# A minibinder at the surface of a DUF2249 domain

The target is a DUF2249 domain-containing protein from Rhodospirillum rubrum.

Target sequence: MDDDTSPDLDLRGLAPPAPMVAILTRIDEGRATAPFTVTLPHYPAPLFEELERRGWDADVLSVGLDGARLRLFPARRR

Starting binder: SKERKKKIKRLKKKAKELKRLKKELEKKYEKDPNVEFRMTVVLDKEGNGIAYPIRLYRNGRRVMFNAGLVYDEKELDKIIKELKKELKQ

The two are predicted to dock like this:
Amino acid sequence: MDDDTSPDLDLRGLAPPAPMVAILTRIDEGRATAPFTVTLPHYPAPLFEELERRGWDADVLSVGLDGARLRLFPARRR
Amino acid sequence: SKERKKKIKRLKKKAKELKRLKKELEKKYEKDPNVEFRMTVVLDKEGNGIAYPIRLYRNGRRVMFNAGLVYDEKELDKIIKELKKELKQ
């Protein structure tokens, strides 16, 4: 509760690759420009490469058998 | 169970070591404008594994990039060794 300063997007219930597509589409279409939180049905290992390509990154907030919660944010690369 | 509790204890010790290495590497690179370093260490809710995403870039080039969810203690020991090597260089 006290760590949620961003909109929370709950993507549980979607089958792969739909959760990743939803996140990346939101970024690619410019609908996401500030940090936001996602809840996913599974730990999204392939997402991290796709975020990097777009100048974004993610922090893992929690992970377990019933999903993962991450904070996604624009990041600068050197 | 006793066996599960022993594994959780071992994973917590490794998570503590990863957090120590994270802080040491952050300090090593805090004033280096050519290096970007970020790392997160999260024990999973069941205590079975560790998420440890690593981002290390030098002069804009990827040095270490890890998605970082691991359940295998052997793989954790491997990444701890790699981080120690990075710290010593």

Nothing here has been measured: every structure and every effect on binding is a model's prediction.

## Around target V60 and V63

The first mutant carries L69K in the binder's third strand, where leucine rests against target Y43 and V63. In the model, it would seem that affinity stays about where it was. Lysine keeps the Y43 contact, perhaps through the hydrocarbon part of its side chain, but lets go of V63. The starting design remains the current lead.

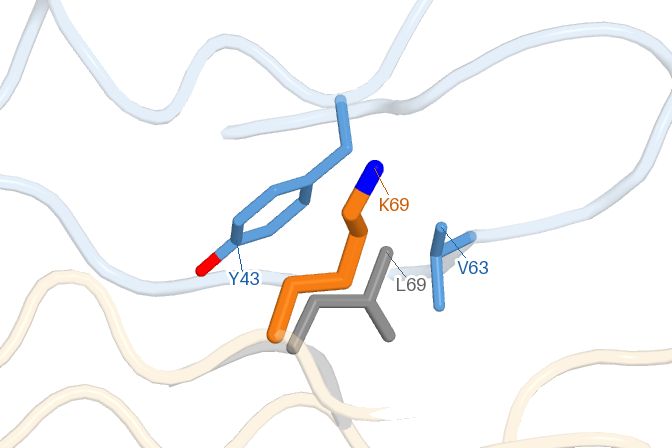
L69K beside target Y43 and V63, with the old side chain in gray, the new one in orange and target residues in blue. Dashes in these pictures mark polar contacts in a single prediction; the text goes by what most predictions agree on, which may be fewer bonds.

V42K replaces a first-strand valine that lies against target V60. Once it is made, the binder is predicted to grip about as tightly as the current lead. Lysine reaches both V60 and L61 of the target, while binder Y57 loses its hold on target R77. Gain and loss may cancel, and valine stays.

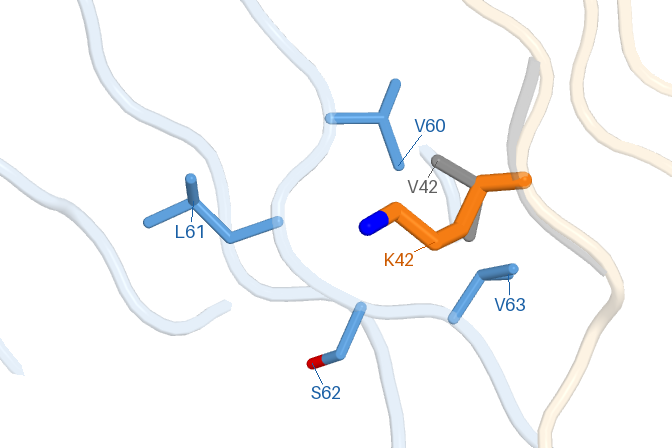
V42K with target V60, L61, S62 and V63.

T40V, in the same strand, alters a threonine that only grazes target D59 and V60. Following the substitution, computed binding is essentially unaltered. Valine settles against D59, and binder Y57 loses its hydrogen bond to target R77. A nonpolar group of similar shape appears to offer no advantage, and it is not kept.

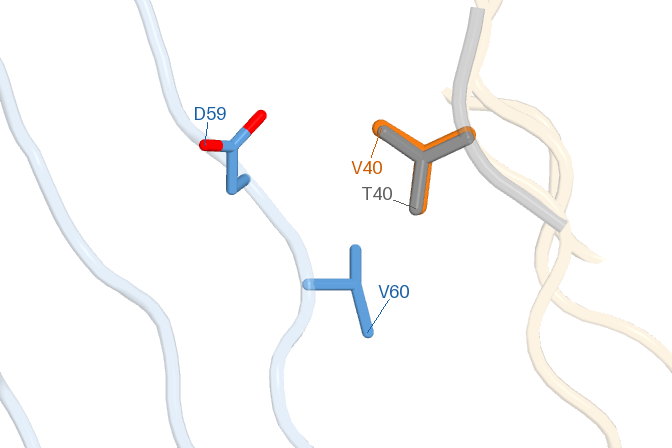
T40V with target D59 and V60.

Consider T40S at that same lightly engaged threonine. It helps predicted binding, and the mutant becomes the current lead. Serine touches target V60 and hydrogen-bonds to its backbone. Binder V42 also gains target S62, and binder R55 reaches target F48 and the backbone of A58. Threonine has a hydroxyl too, so the benefit probably comes from shedding the branch it shares with valine, freeing the hydroxyl to approach the target's strand.

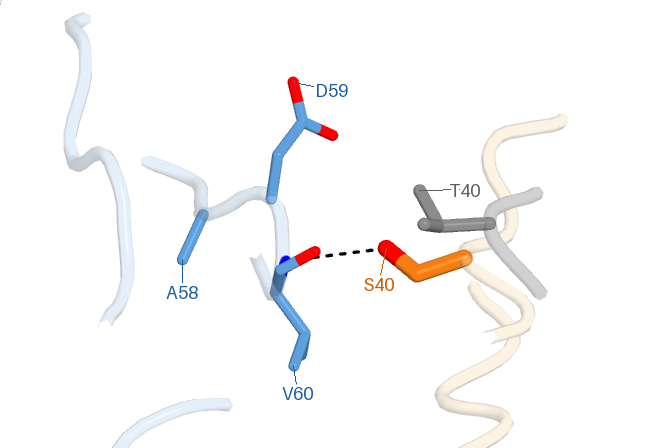
T40S with target A58, D59 and V60.

## The target's helix and Y43

R62N replaces a third-strand arginine that forms salt bridges with E49 and E52 on the target's helix. Modelled affinity appears lower. Asparagine, short and neutral, makes no lasting contact, and the bond from binder S40 to target V60 also disappears. The glutamates likely need a long, positive partner, so arginine is retained.

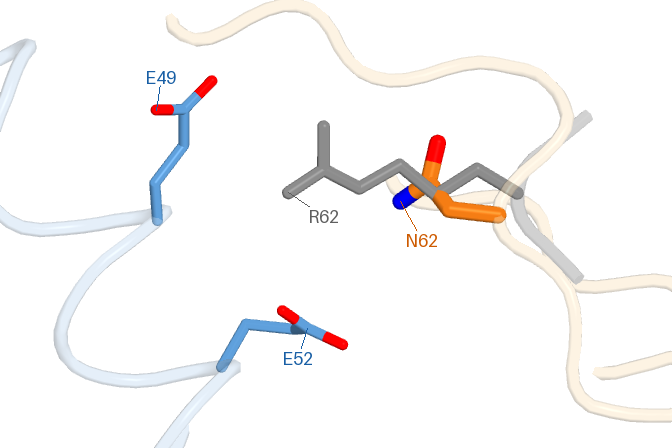
R62N with target E49 and E52.

P53E changes a second-strand proline that sits against target F48 and V60. With it in place, the binder is expected to hold far more loosely than the current lead. The model cannot place the complex reliably, so no new contacts can be described. Burying a negative charge beside nonpolar residues, on an already acidic surface, is a plausible cause. The mutant is dropped.

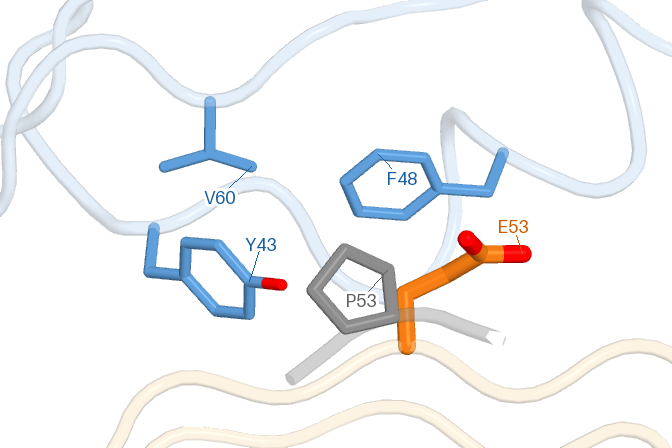
P53E with target Y43, F48 and V60.

G68I adds a side chain in the third strand, where glycine just brushes target Y43. Following this change, predicted binding is enhanced, and the mutant becomes the current lead. Isoleucine is no more engaged with Y43, and binder A67 loses target A45, so the contacts do not explain the gain. A branched residue may simply steady the strand better than flexible glycine.

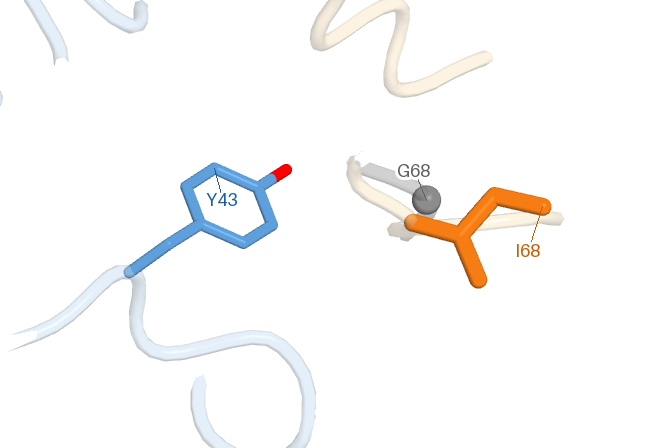
G68I with target Y43.

## The binder's loop

Take N48R, at a loop asparagine with no persistent target contact. It makes little difference to computed binding. Arginine only skims target L65, probably too lightly to matter, and the current lead stands.

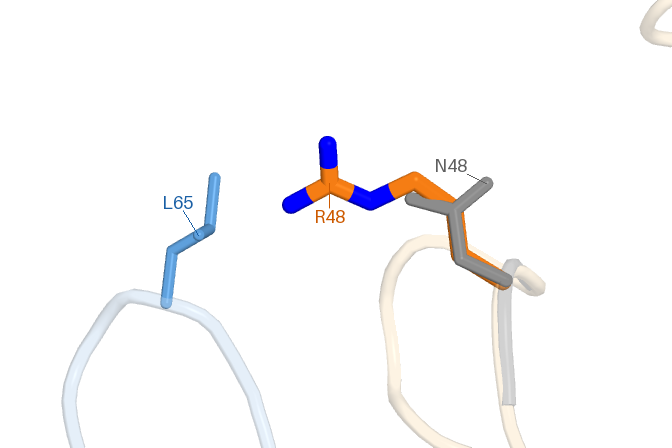
N48R with target L65.

K45Y replaces a loop lysine that makes a backbone-to-backbone hydrogen bond with target V63, touches G64 and forms a salt bridge with D66. It would seem to leave predicted affinity much lower. Tyrosine preserves the V63 and G64 contacts but cannot supply the salt bridge, and neighboring binder E46 loses target G64 and its bond to the L65 backbone. The positive charge likely helps fasten the two loops together, and lysine stays.

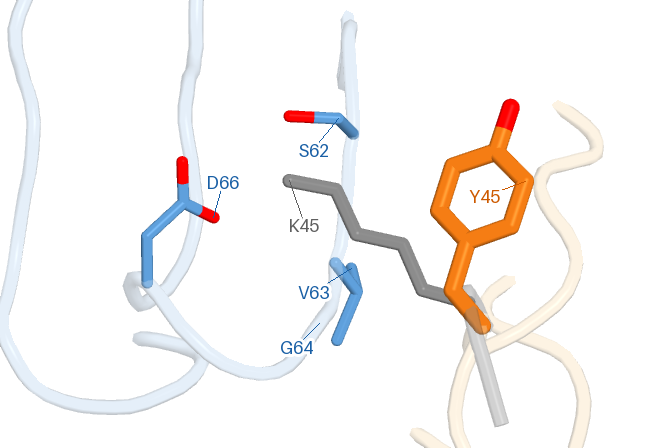
K45Y with target S62, V63, G64 and D66.

## The second and third strands

The next mutant combines Y52L and P53N in the second strand. Binder Y52 has no regular partner on the target, while P53 lies against target F48 and V60. Once both are made, the modelled grip is tighter, and this becomes the current lead.

Leucine likewise stays clear of the target, asparagine hydrogen-bonds to target Y43, and binder A51 gains target V60. The improvement comes despite the loss of backbone bonds from binder S40 to target V60 and binder R55 to target A58. A small, neutral amide may fit where glutamate's charge does not, but neither substitution is tested alone, so the credit is shared.

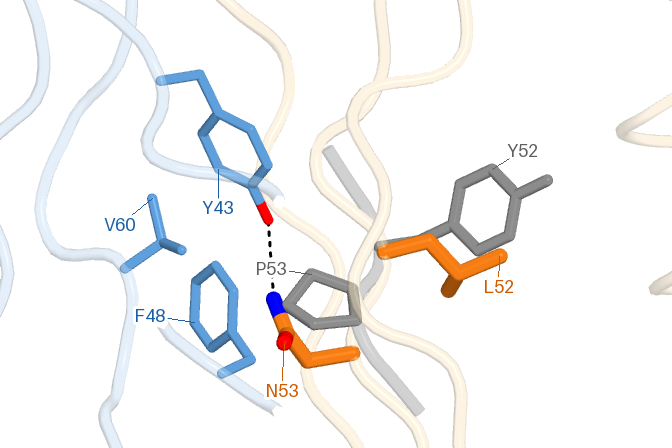
Y52L and P53N with target Y43, F48 and V60.

A51F enlarges a second-strand alanine nestled against target Y43 and V60. Following the substitution, predicted binding is sharply reduced. The ring keeps both contacts and adds target F48, while binder N53 trades target Y43 for the A58 backbone and binder A67 gains a backbone bond to Y43. The extra contacts do not account for the decline, though the ring may crowd a space suited to a methyl group. Alanine is kept.

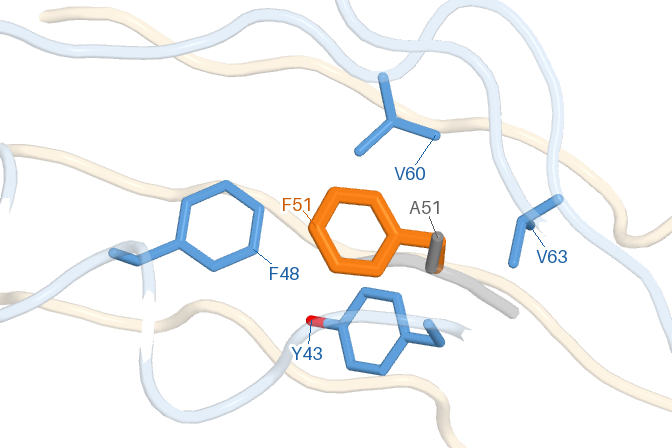
A51F with target Y43, F48, V60 and V63.

Now consider A67P, at a third-strand alanine touching target F48. It improves computed binding and joins the current lead. Proline keeps the F48 contact, binder S40 recovers its bond to target V60, and binder R38 shifts its salt bridge from target D57 to D59. Binder A51 loses target V60, and N53 loses its bond to target Y43. Proline's rigid ring may hold the strand in a shape that seats well against the helix.

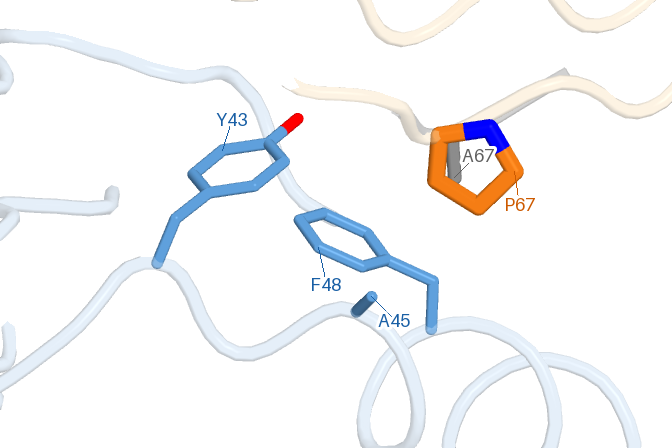
A67P with target Y43, A45 and F48.

N48R returns alongside L69Y, altering the unengaged loop asparagine and the leucine that meets target Y43 and V63. The pair appears to lower modelled affinity and is set aside. Arginine now lies against target L65, tyrosine keeps leucine's partners, binder I68 gains a backbone bond to target Y43, and binder R38 moves back to target D57. The earlier neutral result for N48R casts suspicion on tyrosine, although this mutant cannot separate them.

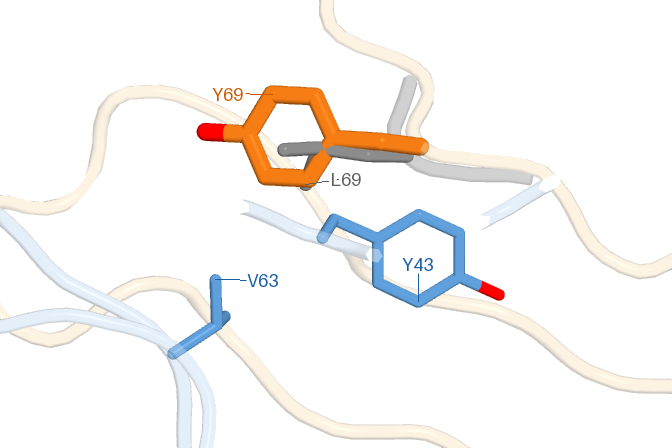
L69Y with target Y43 and V63.

## The charged flank and the third strand

E36Q removes the charge from a first-strand glutamate that forms a salt bridge with target R77. Once it is made, the binder is predicted to grip much more loosely. Glutamine still touches and hydrogen-bonds to R77, but farther along the strand binder S40 loses target V60 and binder V42 loses target S62. Since the two side chains are nearly the same size, charge is probably what matters. Glutamate stays.

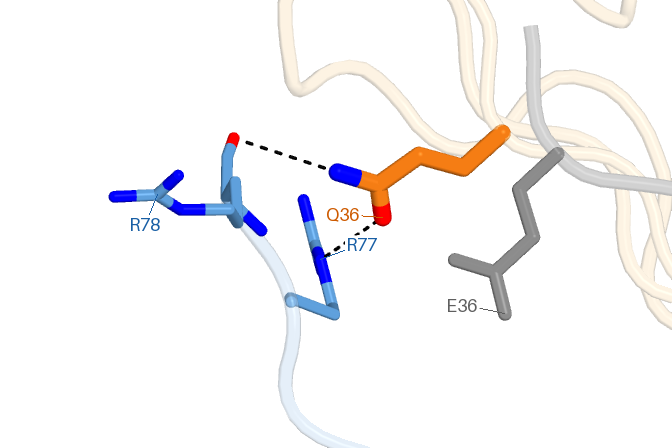
E36Q with target R77 and R78.

R38Y and F65H come together. In the first strand, R38 pairs with target D59 and leans on F73; in the third, F65 covers target F48, E49 and E52. Following both substitutions, computed binding falls steeply, and neither is kept. Tyrosine offers only a hydrogen bond to D59, while histidine loses F48 and scarcely meets the glutamates. Binder S40 and V42 again lose target V60 and S62. The missing salt bridge, the lost nonpolar cover or both could be responsible.

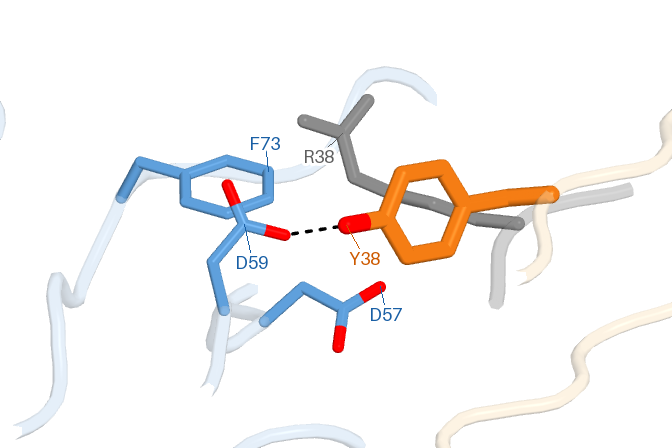
R38Y with target D57, D59 and F73.

Take L69Y by itself, again replacing the leucine against target Y43 and V63. It hurts predicted binding and is not adopted, so tyrosine could account for the earlier decline with N48R. The ring retains both partners and binder I68 again bonds to target Y43, but binder R38 leaves target D59 for D57 and S40 loses V60. As flexible lysine was tolerated in the starting design, a broad, stiff ring may be what shifts the fit.

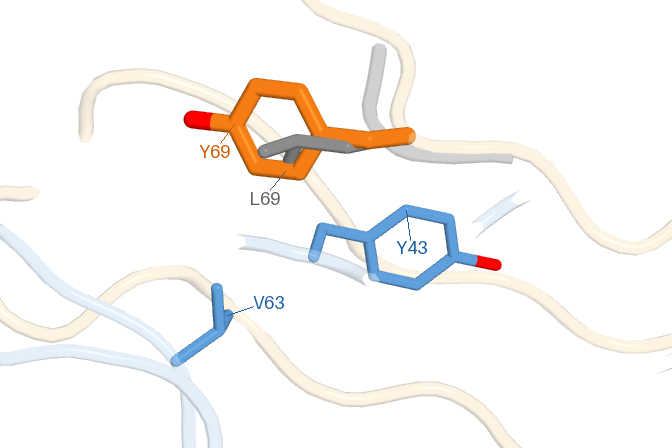
L69Y with target Y43 and V63.

R55M replaces a second-strand arginine that forms salt bridges with target D57 and D59 and hydrogen-bonds to the A58 backbone. It would seem to leave modelled affinity far lower. Methionine makes only glancing contact with D57, and although binder R38 picks up that aspartate, S40 and V42 lose target V60 and S62. Length alone apparently cannot replace arginine's charge and hydrogen-bond donors, and the current lead is unchanged.

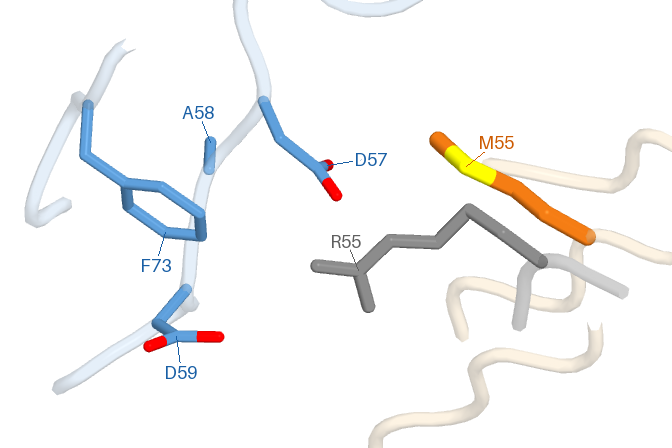
R55M with target D57, A58, D59 and F73.

N66L alters a third-strand asparagine that has no stable contact with the target. With this substitution, the expected grip is looser, and asparagine is retained. Leucine finds no partner either. Binder R38 gains target D57 and I68 bonds to target Y43, while S40 and V42 lose target V60 and S62. The effect is presumably indirect, perhaps through the shape of the binder's sheet.

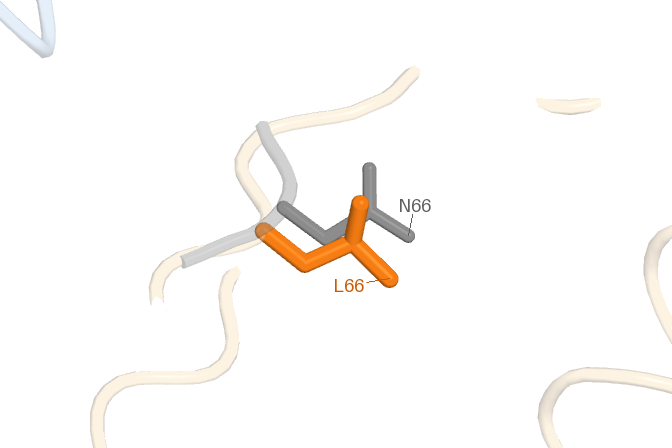
N66L, with no target residue near enough to be drawn.

## The interface as a whole

The best design carries T40S, Y52L, P53N, A67P and G68I. It is predicted to bind far better than the starting design, with a confidently modelled interface.

Final binder: SKERKKKIKRLKKKAKELKRLKKELEKKYEKDPNVEFRMSVVLDKEGNGIALNIRLYRNGRRVMFNPILVYDEKELDKIIKELKKELKQ

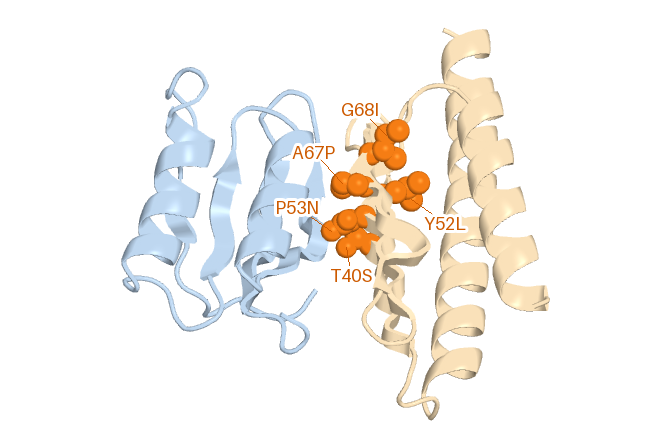
The final complex, with the target in pale blue, the binder in pale orange and side chains that differ from the start as orange spheres.

The predictions favor a binder that answers the target's charges: R55 at target D57 and D59, R62 at target E49 and E52, K45 at target D66, and E36 at target R77. Each neutral replacement tried at these positions weakens modelled binding. Binder R38 at target D59 and F65 over the target's helix also look worth keeping, though they are only tested together.

Between these charges, the predictions favor modest side chains against target Y43, F48, V60 and V63. Binder position 40 suits a small hydroxyl, 51 an alanine, 67 a proline and 69 a leucine. At 53, neutral asparagine does well in company with L52, and in the final model it touches target F48 and bonds to the A58 backbone. Isoleucine at 68 and asparagine at 66 are preferred despite little direct contact. The features to avoid are aromatic bulk at 51 or 69, a negative charge at 53, and the loss of charge at the salt bridges.